# Reading a nanobody interface on a YjgF-like protein

A lysine next to a proline, on a loop near the N-terminus, is the landmark of this site on a YjgF-like protein. The rest of the site is largely a second loop and a helix, both mixing acidic and nonpolar side chains.

Target sequence: MSEIQHISTPKAAQPVAPYSQAIKAGGLVFVSGQIPAAPDGSLVEGSIADKTTVCCEGLKNILEAAGSSISKVTKVTVFITSMENFAEMNSVYEKYFGQHKPARSCVAVKELPKGVPVELECIALA

Starting nanobody: EVQLVESGGGLVQPGGSLTLSCAASGFTFSDDDMAWYRQAPGKKRELVAYIYDSDVAVYMKSVKGRFTISRDNAKNSVYLQMNSLRAEDTAVYYCAAIVSSYNSEYWGQGTLVTVSS

Predicted complex (target, then binder):
């Protein structure tokens, strides 16, 4: 059956707006942008590295709930609020994505939800 | 059955230290996340520290730099090292397990920490 599956896990930030943590369809998993929030939605205190780590843990846990993994990611989009944060963000990014090296865009934006400095989304094979 | 048993609470002076422990059973501890929450009298329960199954630890602003969460998968235990304690840290501290296979969170009974001179 060709279905749209909504993915949910208690191990990532719970949606507070009309979106799913991920959608599994057409052989792909589309993971919503992860901000540096603990699974209960509480914002994480720390460095850009600490915050990027939380975003990546969110991506990882959602992918695993979908039956996928970090190693199956094909595209990552990184949103930061200043390119001053790029090197520190990238040092963590390398720990998660340095082996498989998916396609990537990294852009600086004016604002992100809740005033966070970093957000990551991804697309992976199912 | 999931069970979480906290210990280590007590009375301590400002500036002091305590270690809280939580023994877990009834689930595959190494696959799931653990957390410490607290609830002060008349306040909502709030997250203190969260530890992923990957050992990544995160902290709320009020405790960052003073508290450390850790886990020992061999002992099915999670710990909270609390240093530089302040009166505002007085609360009942709860251990929580975030169990993905049950899509549920589970709570211990709590252990009281009182910071007072």
């Amino acid at each position: 059956m060709s279905e749209i599956q909504h993915i949910s896990t208690p191990k990532a930030a719970q949606p507070v707006a009309p979106y799913s943590q991920a959608i599994k369809a057409g052989g792909l998993v589309f993971v919503s942008g992860q901000i540096p929030a603990a699974p209960d939605g509480s914002l994480v205190e720390g460095s850009i590295a600490d915050k990027t780590t939380v975003c990546c843990e969110g991506l990882k846990n959602i992918l695993e709930a979908a039956g996928s993994s970090i190693s199956k990611v094909t595209k990552v989009t990184v949103f930061i609020t200043s390119m001053e944060n790029f090197a520190e963000m990238n040092s963590v990014y390398e720990k998660y994505f340095g082996q498989h090296k998916p396609a990537r865009s990294c852009v600086a934006v004016k604002e992100l939800p809740k005033g966070v400095p970093v957000e990551l989304e991804c697309i992976a094979l199912a | 059955e999931v069970q979480l048993v906290e210990s280590g609470g007590g009375l301590v002076q400002p500036g002091g230290s305590l270690t809280l422990s939580c023994a877990a059973s009834g689930f595959t501890f190494s696959d799931d996340d653990m957390a410490w929450y607290r609830q002060a009298p008349g306040k909502k329960r709030e997250l203190v520290a969260y530890i992923y199954d990957s050992d990544v630890a995160v902290y709320m602003k009020s405790v960052k730099g003073r508290f450390t969460i850790s886990r020992d998968n061999a002992k099915n235990s999670v710990y909270l090292q609390m240093n530089s304690l302040r009166a505002e840290d007085t609360a009942v501290y709860y251990c929580a397990a975030i169990v993905s296979s049950y899509n549920s969170e589970y709570w211990g009974q709590g252990t009281l920490v009182t910071v007072s001179s």

All structures and binding outcomes here are computed, and none comes from an experiment. Numbering runs sequentially along each chain, without an antibody scheme.

At the start, the binder's CDR1, CDR3 and CDR2 residue D53 gather around target K11. Other CDR2 residues meet target P39, V44 and E45 and the helix around E57, while the framework reaches target D40, S42, E45 and D50. Each design modifies the incumbent, meaning the best sequence so far.

## 1. D33I and S54T

Should D33I and S54T be made, predicted recognition of the target deteriorates sharply. In CDR1, I33 still rests against target K11 but offers it no negative charge. In CDR2, T54 keeps the hydrogen bond to target E57. Farther away, binder Y59 loses its backbone hydrogen bond to target E45. Either mutation could be responsible, and neither is kept.

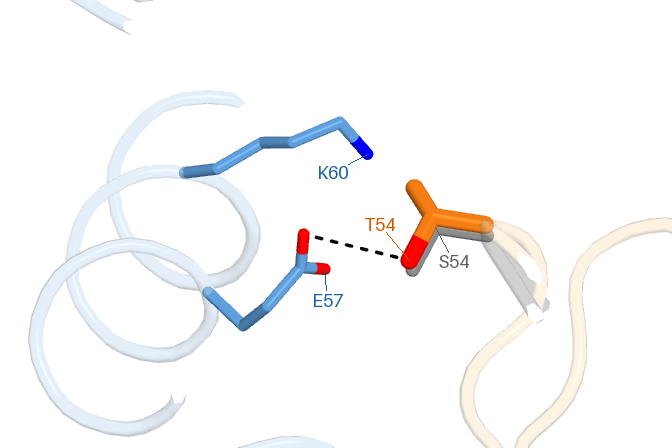
S54T beside target E57 and K60, with the old side chain gray, the new one orange and target residues blue. Here and below, any dashes link polar atoms that lie close in one sampled model; the text goes by what most predictions agree on, which may be fewer bonds.

## 2. D32E

A CDR1 mutation, D32E, greatly weakens predicted binding. D32 has no stable target contact, whereas the longer glutamate forms a salt bridge with target K11. However, binder D53 switches from target K11 to K60, and the backbone bond to target E45 disappears. The new pairing seems to cost existing ones in this background, so the starting sequence stays.

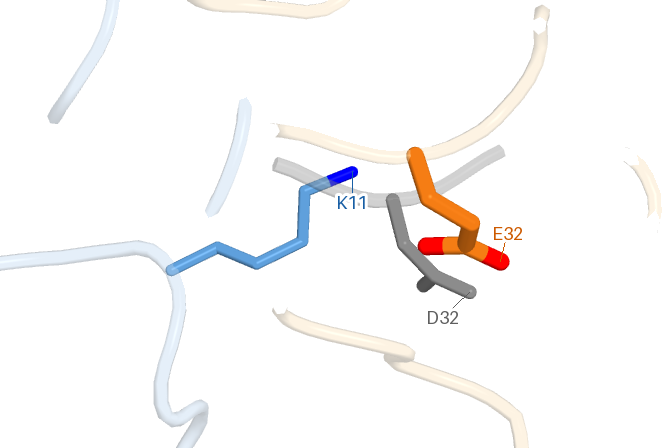
D32E with target K11.

## 3. S54Y and V56Y

The computed binding call for S54Y with V56Y is a large loss. In the incumbent's CDR2, S54 hydrogen-bonds to target E57, and V56 lies against target T53 and E57. The variant cannot be placed reliably, so crowding of the helix by the aromatic rings is only a guess. Both mutations are dropped.

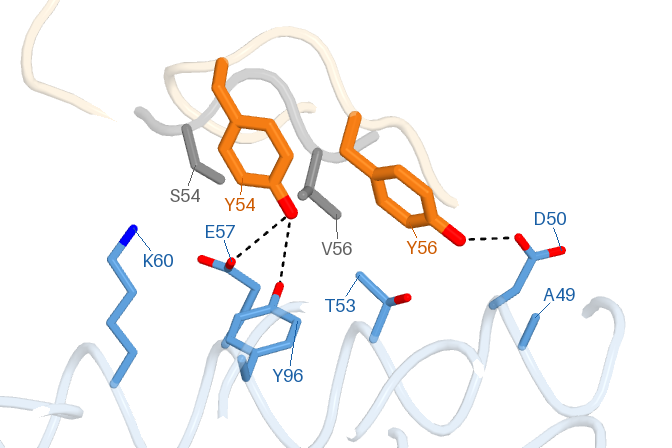
S54Y and V56Y with target residues including D50, T53, E57 and K60.

## 4. Y52F, I98Q, V99M and N103I

The Y52F, I98Q, V99M and N103I variant's engagement is expected to fade severely. Beforehand, CDR2's Y52 leans on target P39 and E57, and CDR3's I98 on target P10 and K11, while V99 and N103 only graze that proline. No dependable complex emerges afterward, so the damage cannot be assigned. The incumbent holds.

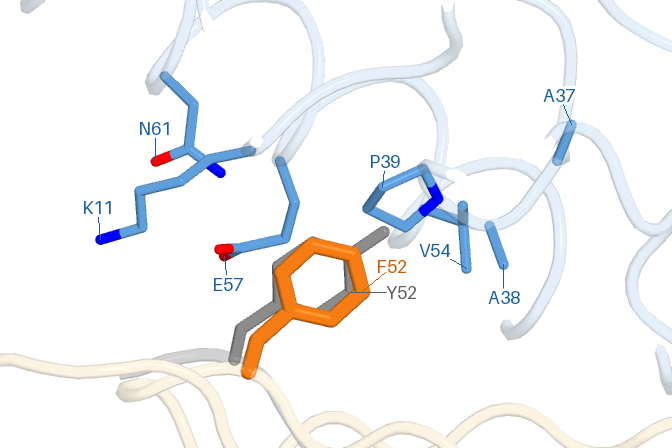
Y52F amid target residues including K11, P39 and E57.

## 5. I98L

Should I98L be made alone, modelled recognition falls steeply, and the mutation is discarded. Leucine is about as large and hydrophobic as isoleucine, yet the packing on target P10 and K11 gives way to an uncertain binding mode. Moving the branch point changes the side chain's outline, which suggests that this CDR3 position is sensitive to shape.

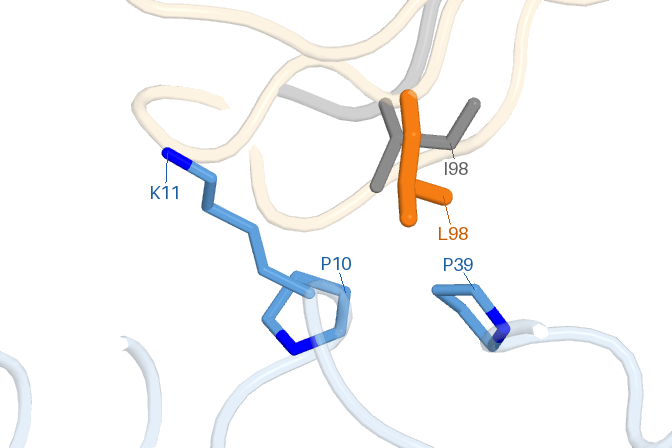
I98L near target P10, K11 and P39.

## 6. S100A

A CDR3 mutation, S100A, strengthens predicted binding. Serine touches target P10 and K11, while alanine in this model touches just K11. No new contact explains the gain, though removing a hydroxyl may lower the cost of shedding water beside the lysine's hydrocarbon stem. S100A enters the incumbent.

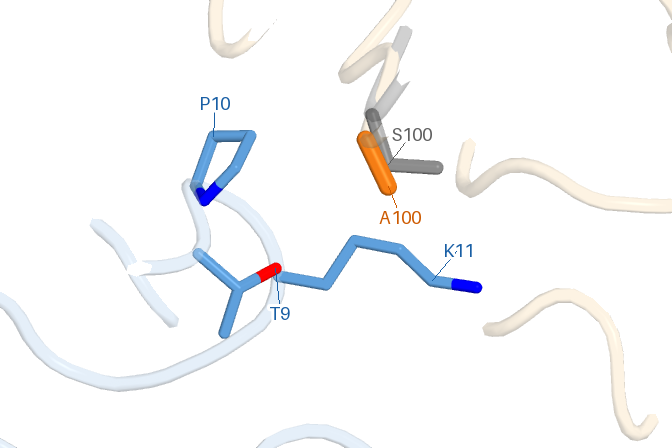
S100A beside target T9, P10 and K11.

## 7. V56I, V99D, A100S and N103S

The predicted binding call for V56I, V99D, A100S and N103S is a loss. I56 meets target T53 and E57 as valine does, and binder positions 99 and 103 still only brush target P10. S100 regains its contact with that proline, while binder I98 slips off target K11. Undoing S100A plausibly contributes, but the other mutations may too. The set is rejected.

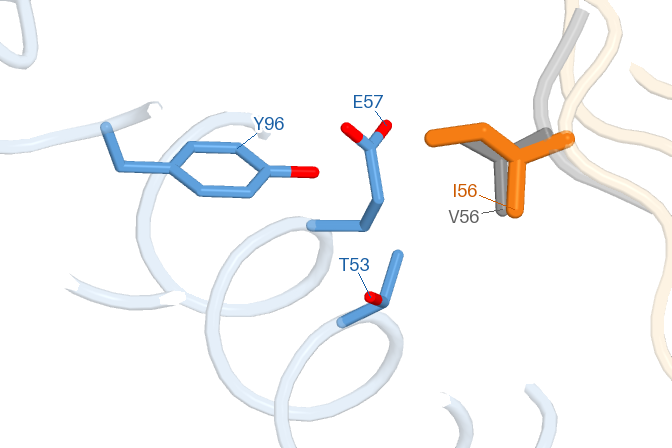
V56I with target T53, E57 and Y96.

## 8. Y52F, V56I, I98L and N103S

With Y52F, V56I, I98L and N103S, computed engagement fades dramatically. The mutations involve CDR2's contacts with target T53 and E57 and CDR3's with target P10 and K11, and the resulting geometry is too uncertain to read. I98L is a reasonable suspect given design 5. None is carried forward.

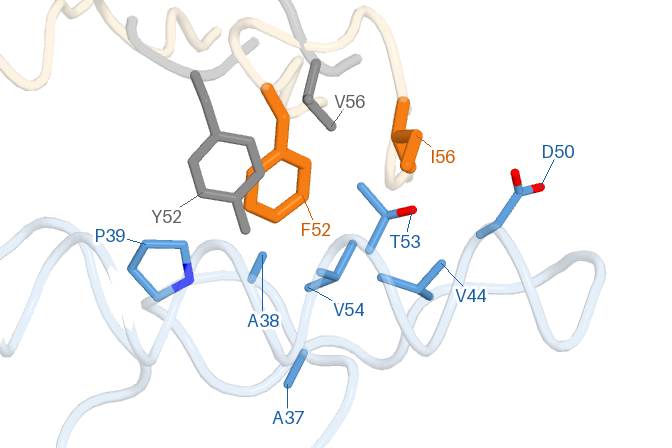
Y52F and V56I with target residues including P39, V44, T53 and V54.

## 9. D33G, S54R, V58I and S104T

Should D33G, S54R, V58I and S104T be combined, recognition is predicted to deteriorate badly. G33 gives up the incumbent's packing and salt bridge with target K11. R54 pairs with target E57 and hydrogen-bonds to N61, but brings its positive charge close to target K60. I58 adds contact with target A38, and T104 loses a faint touch on target P10.

The backbone bond to target E45 also goes. The added contacts apparently cannot pay for the losses, and the incumbent stands.

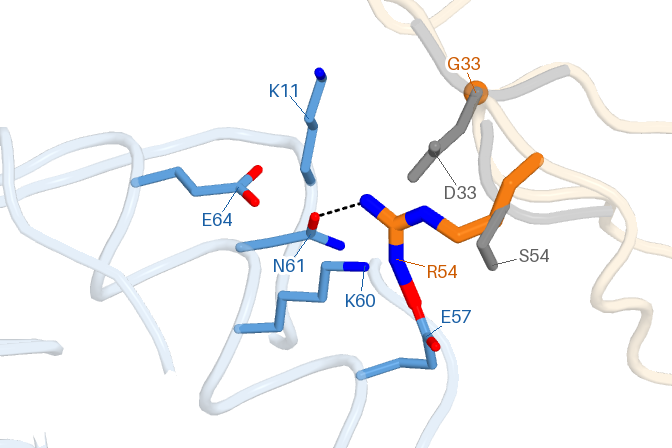
S54R and D33G with target K11, E57, K60, N61 and E64.

## 10. D31T, V58A, Y59R and E105R

Mutations across all three CDRs, D31T, V58A, Y59R and E105R, strengthen predicted binding. T31 only skims target K11, where D31 makes a backbone hydrogen bond. The smaller A58 keeps target V44 but leaves V54. R59 preserves the main-chain bond to target E45, and R105 comes just within reach of target D40.

Nearby, binder Y50 and M60 settle against target A38, and binder K61 gains a backbone bond with target L43. A closer fit to this loop could help, as could a more positive binder facing an acidic patch. No single mutation can take the credit, and all four join the incumbent.

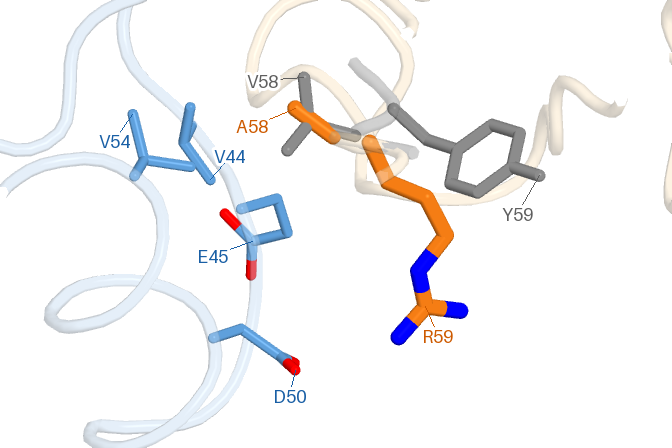
V58A and Y59R with target V44, E45, D50 and V54.

## 11. D33Y

The modelled binding call for D33Y is a large loss. The ring keeps contact with target K11 and extends to P39, but removes a negative charge beside the lysine. Binder Y52 now engages K11, and both Y52 and S54 let go of target E57. Since isoleucine and glycine also appear here in losing designs, a small acid seems preferred. D33 stays.

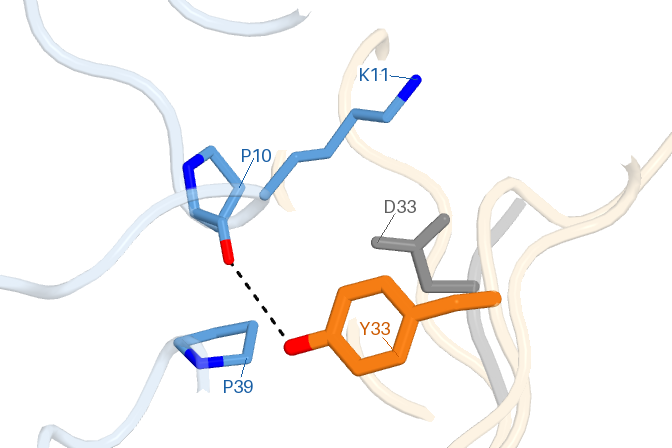
D33Y beside target P10, K11 and P39.

## 12. Y52I

The Y52I variant's engagement is predicted to fade sharply. Tyrosine spans target P39 and E57, linking loop and helix, whereas isoleucine yields no trustworthy placement. A shorter, branched side chain probably cannot cover the same surface. The incumbent keeps Y52.

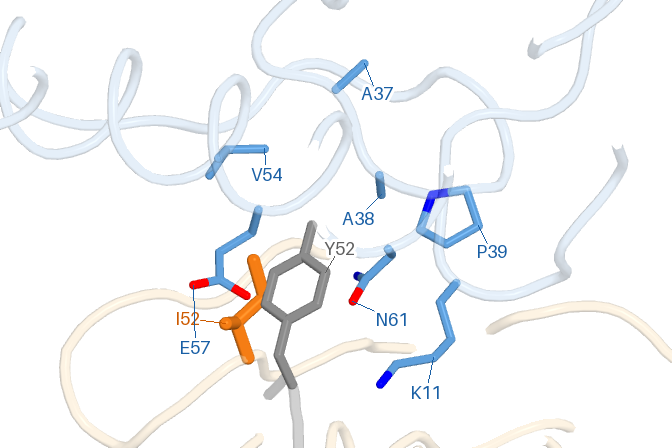
Y52I among target residues including P39, V54 and E57.

## 13. S54Y, V56R, A100V and N103M

Should S54Y, V56R, A100V and N103M be made, expected recognition becomes far poorer. They add bulk both where CDR2 meets target T53 and E57 and where CDR3 meets target P10 and K11. Crowding is plausible, but there is no reliable structure to confirm it. All four are left behind.

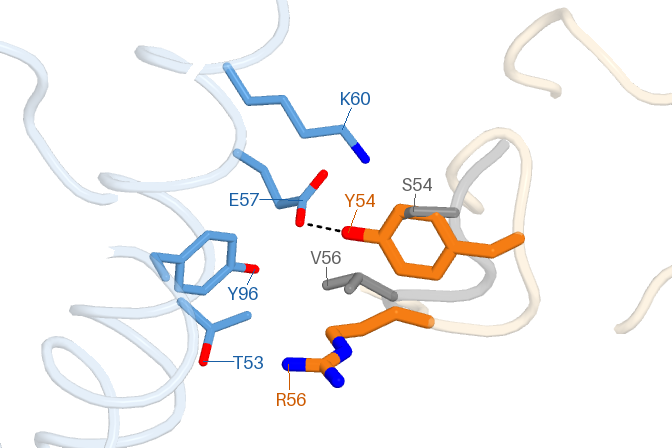
V56R and S54Y with target T53, E57, K60 and Y96.

## 14. D53N and I98P

A CDR2 and CDR3 pair, D53N and I98P, weakens predicted binding. Neutral N53 forfeits the salt bridge to target K11 and merely grazes K60, while P98 contacts target P10 and K11. Binder D32 picks up a bridge to the lysine, but framework Y37 loses its hydrogen bond to target D40. Either the missing charge or proline's backbone restriction could matter, and neither mutation is retained.

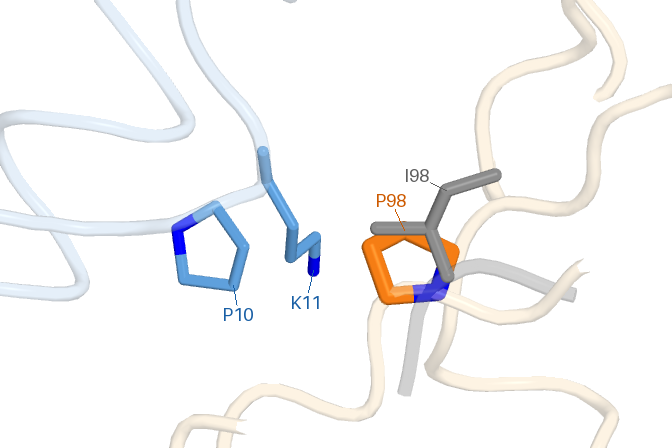
I98P with target P10 and K11.

## 15. D32E and R59Y

The computed binding call for D32E with R59Y is a gain, and both enter the incumbent. E32 and its neighbour D33 gain salt bridges to target K11. The restored Y59 bonds to target E45 just as arginine does, through the backbone.

Compare design 2, where D32E comes with the loss of both that backbone bond and binder D53's bridge to K11. Here both survive, which may explain the opposite outcome, although R59Y and the changed background prevent crediting glutamate alone.

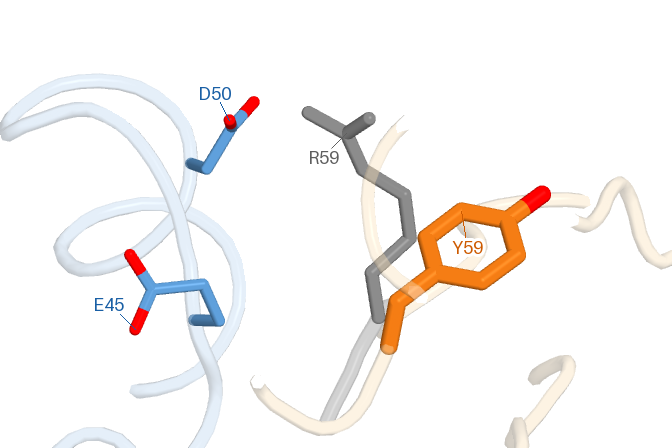
R59Y beside target E45 and D50.

## 16. R105K

The R105K variant's predicted engagement remains about steady. Both side chains are positive, and both make only glancing contact with target D40, so this CDR3 position seems to have no special need for arginine's guanidinium group. The incumbent retains R105.

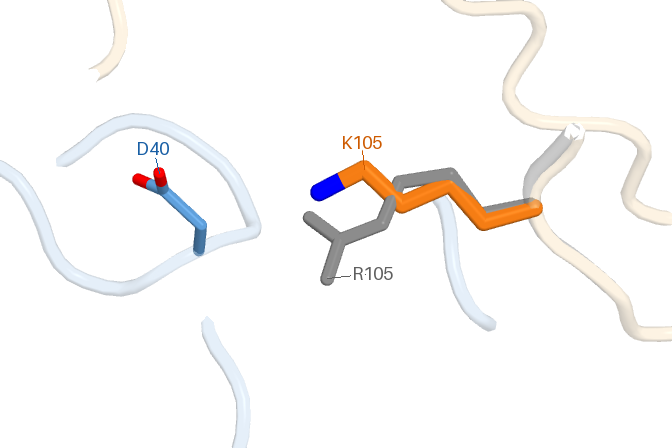
R105K near target D40.

## 17. Y52F and V99D

Should Y52F and V99D be made, predicted recognition deteriorates greatly. F52 lies against target E57 as tyrosine does, D99 remains marginal to target P10, and binder N103 gains packing on that proline. These contacts do not explain the drop. Both mutations occur in earlier losing designs, but neither is tested alone, and neither is adopted.

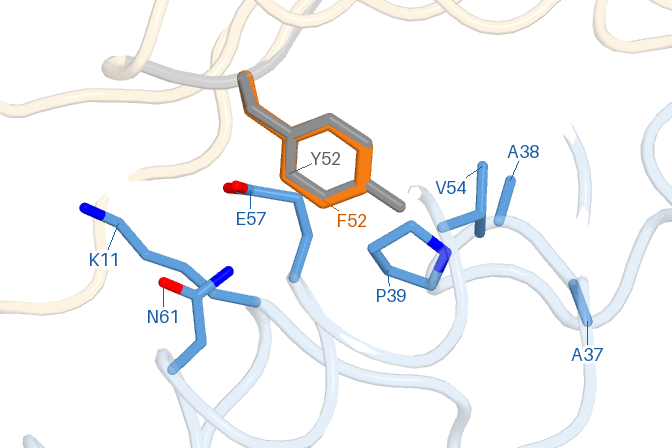
Y52F with target residues including K11, P39, E57 and N61.

## What this target wants from a binder

Design 15 is the best overall, with a confidently modelled interface and far better predicted binding than the start. It carries D31T, D32E, V58A, S100A and E105R.

Final sequence: EVQLVESGGGLVQPGGSLTLSCAASGFTFSTEDMAWYRQAPGKKRELVAYIYDSDVAAYMKSVKGRFTISRDNAKNSVYLQMNSLRAEDTAVYYCAAIVASYNSRYWGQGTLVTVSS

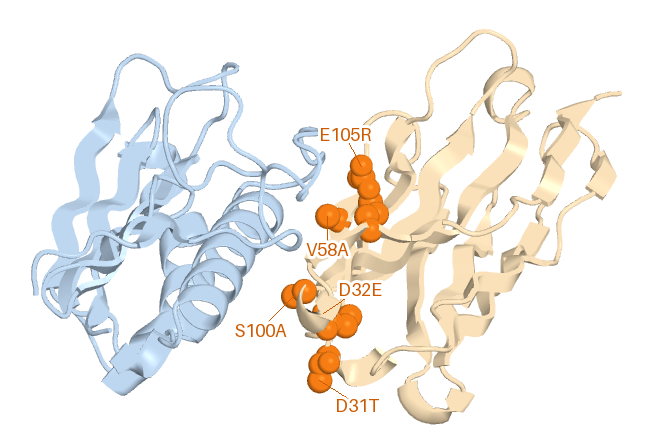
The final complex, with the target pale blue, the binder pale orange and side chains that differ from the start as orange spheres.

Around target K11, the predictions favor aspartates at binder positions 33 and 53, with glutamate at 32 when it can join them without displacing a partner. On the CDR3 side, they favor isoleucine at 98 and a small alanine at 100 against target P10 and K11.

Along the target helix, the favored binder keeps tyrosine at 52, a small hydrogen-bonding serine at 54 and a compact valine at 56, all meeting target E57. The target's second loop is held by binder Y37, L47, Y50, A58, M60 and K61, plus the backbone of position 59, while binder K64 pairs with target D50. Position 105 accepts either arginine or lysine.

The clearest things to avoid are D33Y, Y52I and I98L, each predicted to be very costly alone. Bulky residues at 54 and 56 also look unfavorable, though only combinations support that. Above all, the predictions favor judging a new contact together with whatever it displaces.